The surface that this binder covers on coenzyme PQQ synthesis protein D, from Actinomycetes, has two parts. One is a strand with several hydrophobic side chains and a backbone available for hydrogen bonding. Beside it lies a helical face, where acidic residues surround a phenylalanine and an arginine. The binder is a nanobody of 120 residues.

The target sequence, which may be one domain of the protein: MPAESPGWRPSLARSIVLRHDRVRDADLLLMPERAVLLNVEAGHILRLCDGHRTVAEIVAHLAETFPGAPVAEDVPEFLDRVRGEGWVR

The starting nanobody: QLQLQESGPGLVKPSETLSLTCTVSGGSVSTRNIDNSWIRQPPGKGLEWIGHIAYWGLIEYNPSLKNRVTISVDTSKNQFSLKLSSVTAADTAVYYCARIDYRSKRITSRGQGTLVTVSS

Folding the sequences together gives this model.
Amino acid sequence: MPAESPGWRPSLARSIVLRHDRVRDADLLLMPERAVLLNVEAGHILRLCDGHRTVAEIVAHLAETFPGAPVAEDVPEFLDRVRGEGWVR
Amino acid sequence: QLQLQESGPGLVKPSETLSLTCTVSGGSVSTRNIDNSWIRQPPGKGLEWIGHIAYWGLIEYNPSLKNRVTISVDTSKNQFSLKLSSVTAADTAVYYCARIDYRSKRITSRGQGTLVTVSS
Repeated sequence: MPAESPGWRPSLARSIVLRHDRVRDADLLLMPERAVLLNVEAGHILRLCDGHRTVAEIVAHLAETFPGAPVAEDVPEFLDRVRGEGWVR
Repeated sequence: QLQLQESGPGLVKPSETLSLTCTVSGGSVSTRNIDNSWIRQPPGKGLEWIGHIAYWGLIEYNPSLKNRVTISVDTSKNQFSLKLSSVTAADTAVYYCARIDYRSKRITSRGQGTLVTVSS
């Protein structure tokens, strides 16, 4: 199933929690047996994965936050990776 | 042609921090689909994955190393680095930096390896 389907509205998988860790000053993606450290951009993308936004809407929102960044290319590829990992549905 | 070169001390005292740097030449440290990775091989044993940092800033560590690992990237120097704290003799190994394509899980580039001995 392509990650760029127009109707797909990504959300965190049920067992996945996004937290900001003040000690590391970094966002963490928490799951039962692992934690994954995120950069600023990955954290912003995942905070928009609330099940109510399409990929296109996420791209549009982030283009305002990161002007000049290649968000139209980066966001779909990132979402495809994290869906493949089972972190996003 | 992309090349990886490990650098750092070959001898580390117990309880101190092992610190290695991988310098990338002939390409960018920041490449899509590539997990910039550290692996090691203790004497007489198989390869052990230490951790990686992906293009997307996704950082993951081997949980068996009990949170002693820090991996970072310095894009201005085209390098990525490993720190392993509180070392013991069990951390003696050949350390490799590697670039792994996360889709295929294949190593696309690997350094020659550097022996780090933990000894008084």

All structures and effects on binding described here were inferred by computation, and none was observed in an experiment. Numbering is sequential along each chain and follows no antibody scheme.

In the starting model, the nanobody's CDR2 lay along the strand. Its I59 paired backbone to backbone with target L37, its E60 formed a salt bridge with target R34, and its W56 and L58 reached toward the helix. From CDR1, R32 and D35 made salt bridges with the helical face, and from CDR3, Y102 rested against target R81. Each variant carried a single replacement in the nanobody, made on the best design so far and compared with it.

With R32K, in CDR1, predicted binding was improved. The arginine had formed salt bridges with the target's D74 and E77. Lysine kept the bridge to E77 and still lay against that residue, but exchanged D74 for E73. Both side chains bring a positive charge to an acidic patch, so the gain may reflect how the slimmer lysine fitted among the carboxylates. K32 was carried forward.

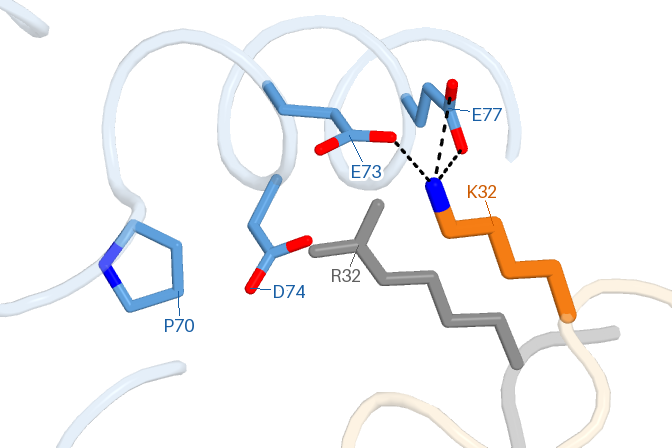
R32K near target P70, E73, D74 and E77, with the old side chain in gray, the new one in orange and target residues in blue. Each close-up shows one of several predicted models, with close polar atoms joined by dashes; the text follows the consensus of the predictions, so the two can differ.

Y102N, in CDR3, was computed to be strongly unfavorable. Tyrosine had leaned on the target's R81, and with asparagine in its place the nanobody could not be positioned reliably on the target. An aromatic ring offers a broad, flat surface to an arginine side chain, which a small amide probably could not replace. Y102 stayed.

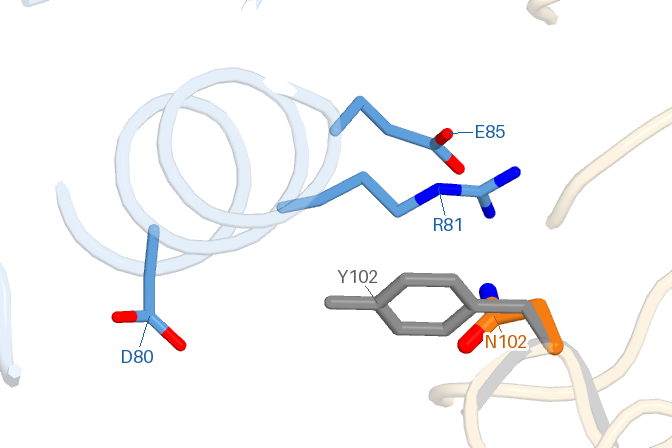
Y102N laid onto the earlier design's pose, beside target D80, R81 and E85.

The CDR2 replacement W56G was predicted to stabilize the complex. Tryptophan had covered the target's D74, E77 and F78, whereas glycine only grazed N39, A42 and F78. Meanwhile the nanobody's neighboring Y55 settled against target E77. Removing the large ring may have given the loop the room or flexibility to sit better, and that apparently outweighed the lost packing. This variant became the best design so far.

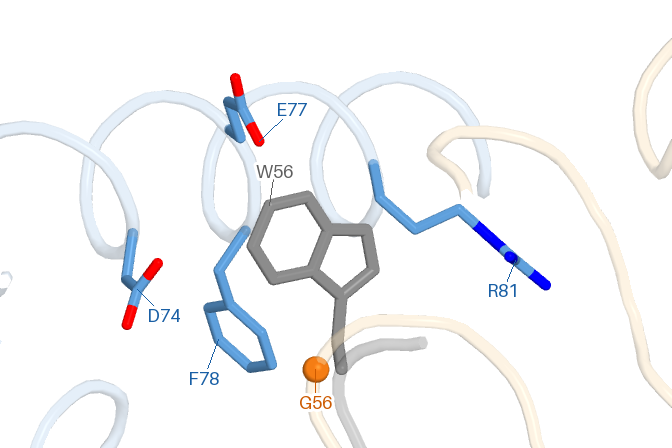
W56G with target D74, E77, F78 and R81.

K32R, which put arginine back in CDR1, was expected to give a weaker binder. In the model with G56, the lysine had shifted to a salt bridge with target D80. Arginine instead lay against target E77 and paired with its charge, and the nanobody's Y55 lost its packing there. Competition for E77 may have contributed, though lysine had been preferred even before Y55 made that contact. K32 was retained.

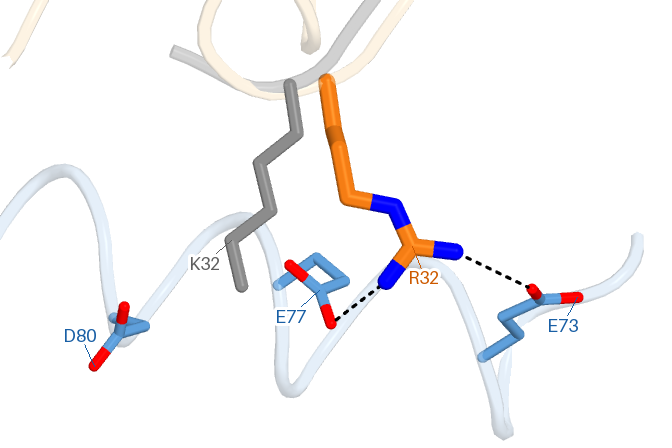
K32R among target E73, E77 and D80.

One position earlier in CDR1, T31I left predicted binding essentially unchanged. Neither threonine nor isoleucine made lasting contact with the target, so the added hydrophobic surface seemingly had nothing to engage. The design kept T31.

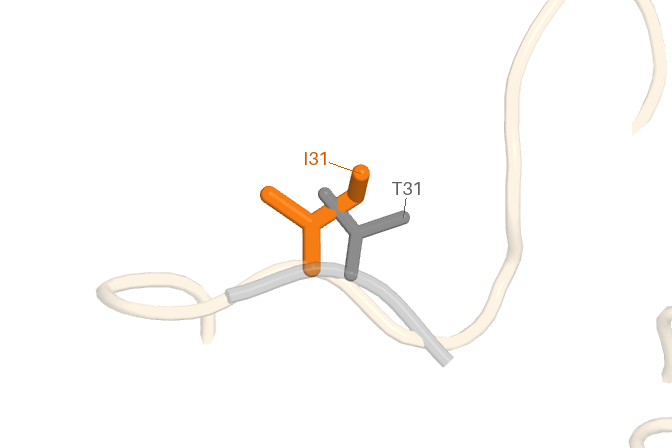
T31I, with no target residue close enough to be drawn.

Predicted binding was sharply reduced by Y102D. The CDR3 tyrosine had by now been resting on both R81 and E85 of the target, and the aspartate variant yielded no dependable model of the complex. A negative charge might look like a good partner for R81, but it would also sit near the acidic E85. Since neutral asparagine fared badly too, loss of the ring is the simpler explanation for both results. The replacement was dropped.

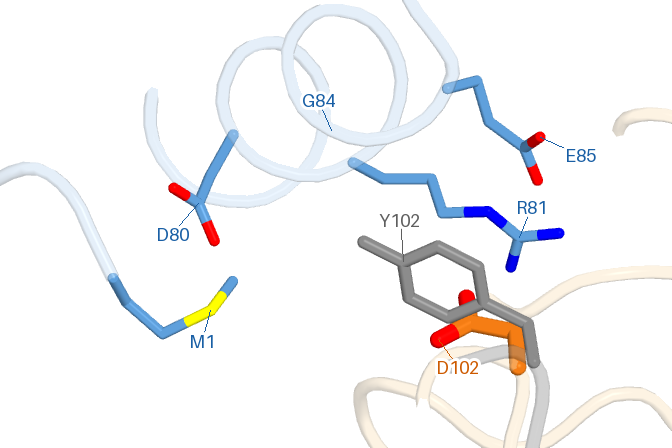
Y102D superimposed on the earlier design's pose, near target D80, R81, G84 and E85.

Back in CDR2, G56Y was computed to be unfavorable. Where glycine had hardly met the target, tyrosine pressed against its E77, F78 and R81. The nanobody's L58 gained contact with target R81 but lost target W87, and its Y55 came away from target E77. The new ring seems to have made its contacts at the expense of its neighbors, and G56 remained.

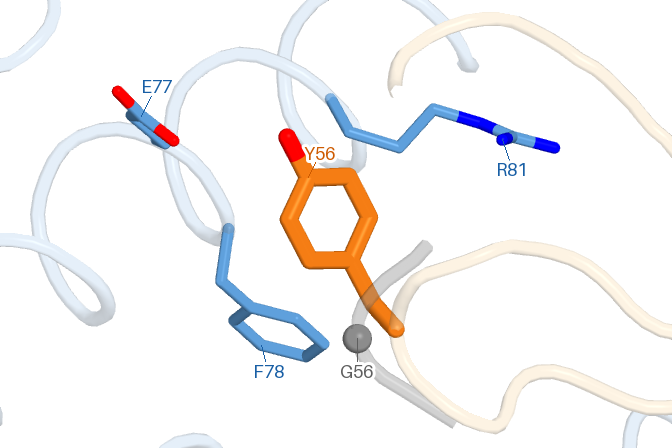
G56Y next to target E77, F78 and R81.

G57T, at the next CDR2 position, was predicted to destabilize the complex greatly. Threonine preserved the glycine's backbone hydrogen bond with target N39 and added packing against target F78. Around it, the nanobody's G56 gained a backbone hydrogen bond to N39 and its L58 reached target R81, while its Y55 lost its packing against target E77. These shifts do not readily explain so large a penalty. Glycine can adopt backbone angles that are difficult for a branched residue, so strain in the loop is one possibility. G57 was kept.

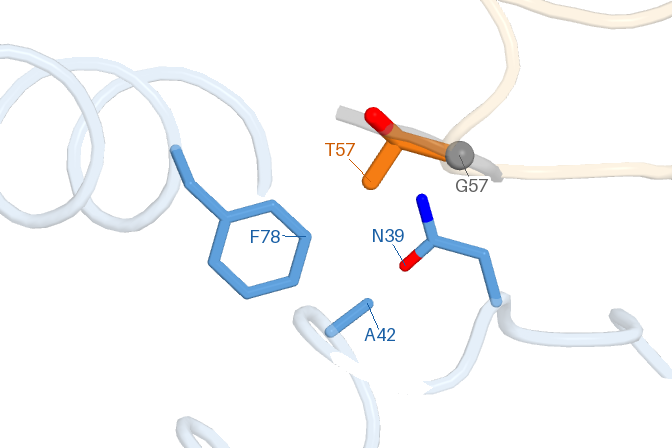
G57T with target N39, A42 and F78.

The variant carrying E60F, further along CDR2, was expected to be a much weaker binder. Glutamate had formed a salt bridge with R34 and touched V36, both on the target's strand. With phenylalanine, the placement of the nanobody was too uncertain to read new contacts. A neutral ring cannot balance the charge of an arginine, which makes the lost salt bridge a likely cause. E60 stayed in place.

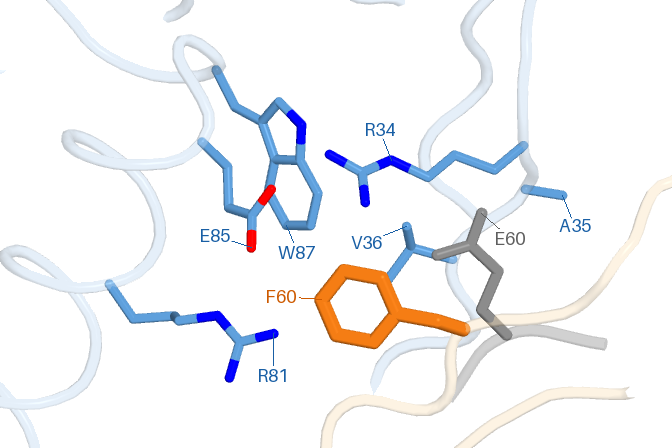
E60F shown with target R34, V36, E85 and W87.

With G56F, predicted binding was reduced. In place of glycine's light touch, phenylalanine lay against the target's E77 and F78 and made a backbone hydrogen bond to its N39. As with tyrosine, the nanobody's Y55 lost its packing on target E77, and its L58 parted from target W87. Tryptophan, tyrosine and phenylalanine had all ranked below glycine, which suggests that a bulky ring here interferes with the seating of the loop. Glycine was again retained.

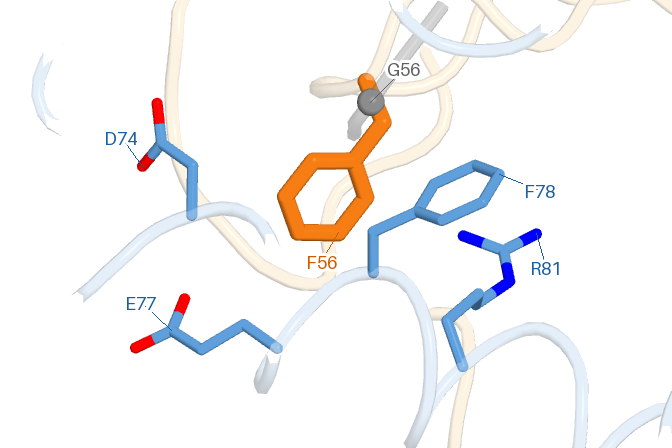
G56F beside target D74, E77, F78 and R81.

Y61L, toward the end of CDR2, was computed to be highly unfavorable. Tyrosine had packed against L37 on the target's strand, and leucine only just reached it. The shorter side chain may have covered this hydrophobic spot less well in this design, although that is a modest change for such a large effect. The replacement was not adopted.

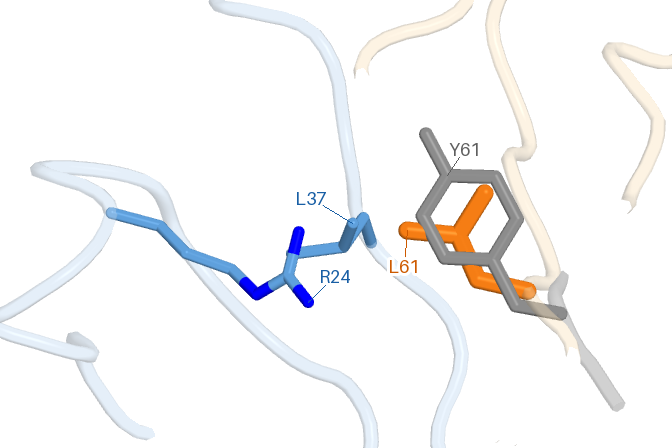
Y61L near target R24 and L37.

Y55K, also in CDR2, was predicted to stabilize the complex substantially. Tyrosine had made a hydrogen bond to the target's D74 and rested on its E77. Lysine gave up the hydrogen bond, kept the packing against E77 and added a salt bridge to it. Its chain of methylene groups can lie along a neighbor while its tip supplies a positive charge, a combination that probably suited this acidic face better than a neutral ring. The best design so far now held K32, K55 and G56.

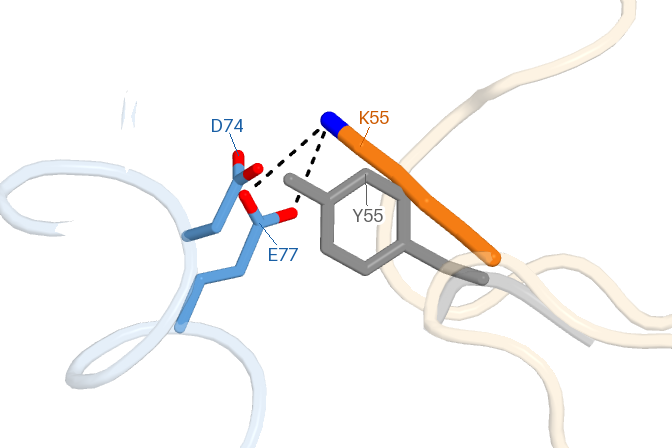
Y55K with target D74 and E77.

Predicted binding fell steeply with I59P in CDR2. Isoleucine had held target L37 through both side-chain packing and a hydrogen bond between the backbones. No reliable arrangement of the complex emerged for the proline variant. Proline lacks a backbone amide hydrogen and restricts the shape of the chain, so it probably disrupted the pairing with the target's strand. I59 was kept.

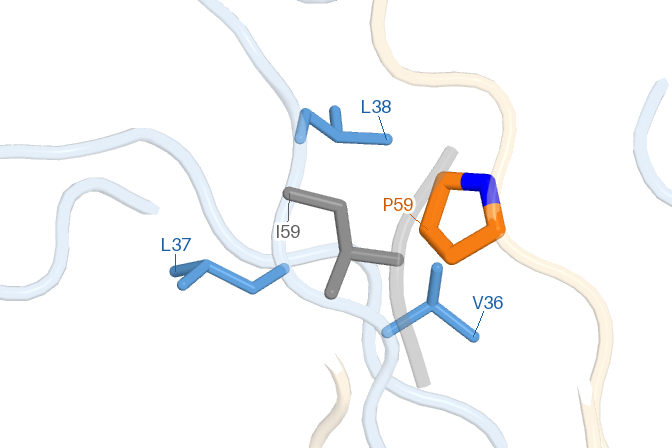
I59P alongside target V36, L37 and L38.

E60D, which shortened the acidic CDR2 side chain by one carbon, was expected to make a weaker binder. Aspartate still formed the salt bridge with target R34 but no longer lay against target V36. Charge alone therefore seems insufficient here, with the extra length of glutamate supplying useful packing. The design held on to E60.

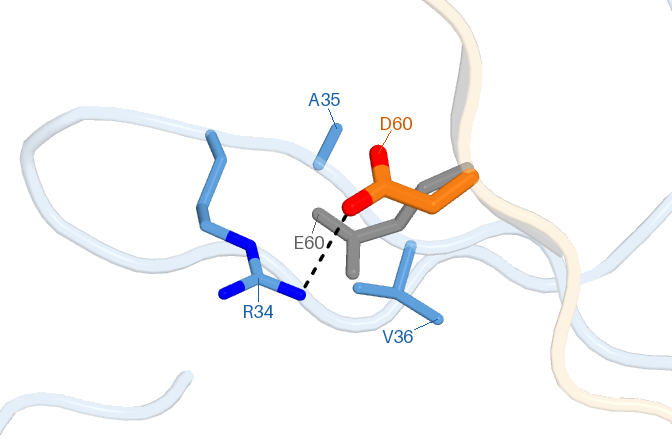
E60D with target R34, A35 and V36.

The replacement A54G, in CDR2, was computed to be unfavorable. Alanine and glycine each made only marginal contact with target R81, so the contacts do not explain the result. Another glycine may have left a loop that already held G56 and G57 too flexible. A54 remained.

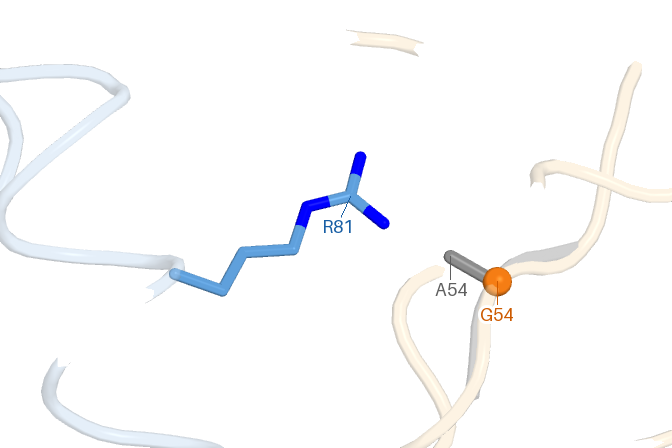
A54G near target R81.

E60F, this time made on the design containing K55, was predicted to destabilize the complex severely. Here the new contacts could be read, and phenylalanine nestled among the target's R34, V36, E85 and W87. The nanobody's Y61 also gained a backbone hydrogen bond with target A35, and its P63 met target E33 and R34. The salt bridge to R34 was gone, however, and the broader contact apparently could not make up for it. Glutamate was retained.

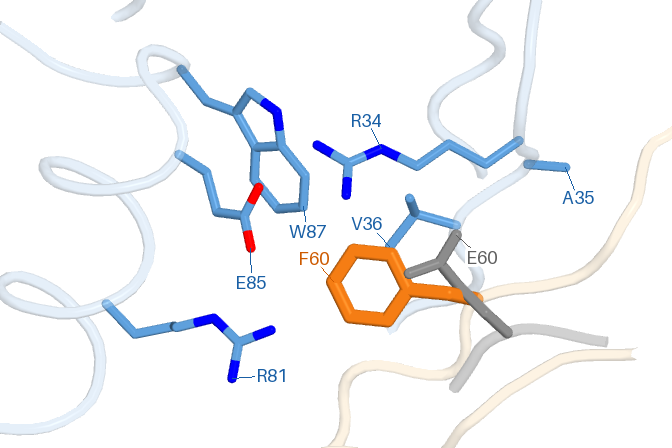
E60F amid target R34, A35, V36, R81, E85 and W87.

When Y61L was made on the design containing K55, predicted binding was about the same. In this setting tyrosine only brushed the target's R24 and L37, while leucine packed against L37. Earlier, tyrosine had been the closer partner of L37 and the same replacement had been very costly. Its effect may thus depend on how the rest of the loop positions this side chain. With no clear gain, Y61 stayed.

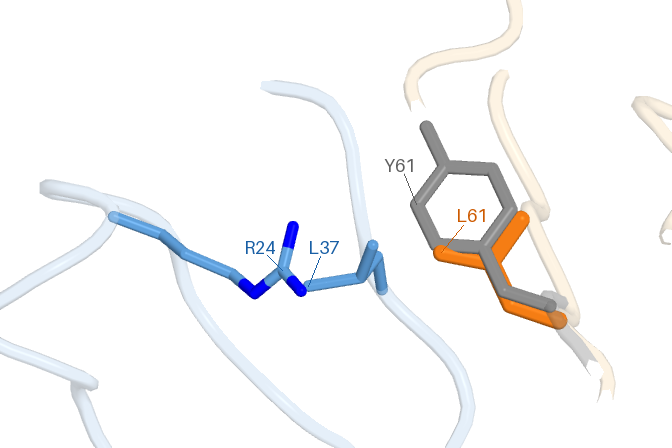
Y61L beside target R24 and L37.

L58I, in the middle of CDR2, was computed to be roughly neutral. Leucine had sat among the target's V36, F78, R81 and W87, and isoleucine kept only F78 and W87. Hydrophobic contact with these aromatic residues may be what matters most at this position, and either isomer could provide it. L58 was left in place.

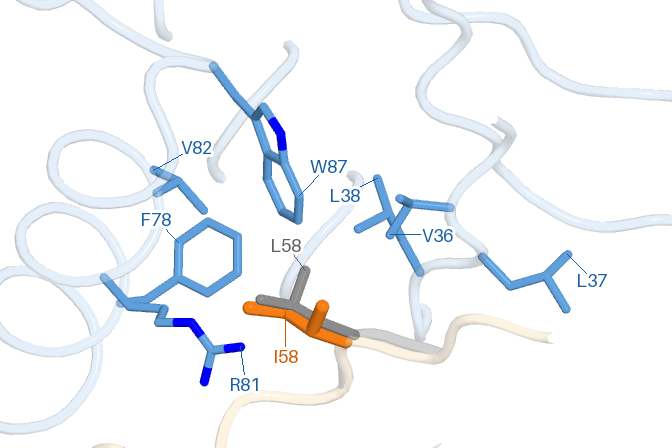
L58I surrounded by target V36, F78, R81, V82 and W87.

The best design overall combined R32K, Y55K and W56G. It was expected to be a much stronger binder than the starting nanobody, and its interface was modelled with confidence.

Its sequence: QLQLQESGPGLVKPSETLSLTCTVSGGSVSTKNIDNSWIRQPPGKGLEWIGHIAKGGLIEYNPSLKNRVTISVDTSKNQFSLKLSSVTAADTAVYYCARIDYRSKRITSRGQGTLVTVSS

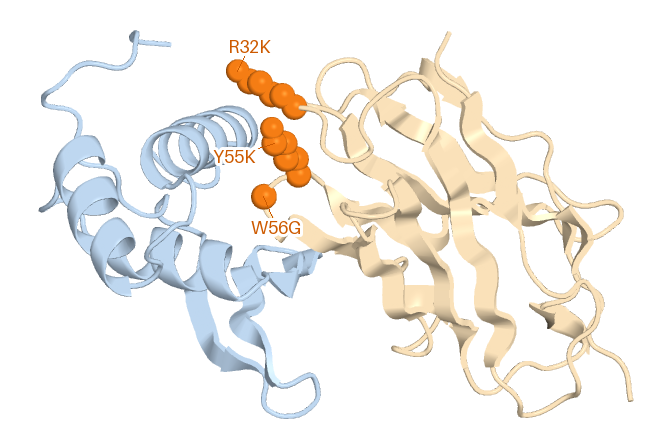
The whole final complex, with the target in pale blue, the nanobody in pale orange and the side chains that differ from the start as orange spheres.

Against the target's acidic helix, the predictions favored lysine at nanobody positions 32 and 55, paired with target D80 and E77 respectively. Lysine at 55 gave the largest predicted gain, and at 32 it outranked arginine in both comparisons. Nanobody position 102 was best served by tyrosine, lying against target R81 and E85. The nanobody's D35 also formed a salt bridge with R81, though it was never varied.

Along the target's strand, the predictions favored a CDR2 that pairs backbone to backbone, with G57 bonded to target N39 and I59 to target L37. Between them, leucine or isoleucine at 58 suited the target's F78 and W87. Position 60 called for glutamate, which has both the charge for target R34 and the length to touch target V36. The loop did best with alanine at 54 and glycine at 56, and tyrosine was the safer choice at 61.

The computed results argue against aromatic rings at nanobody position 56, threonine at 57, proline at 59, a shorter acid or a neutral ring at 60, and small polar or acidic residues at 102. Several of these replacements added contacts and still reduced predicted binding. On this surface, the models favored matched charges and an uncrowded, well-paired CDR2 over extra bulk.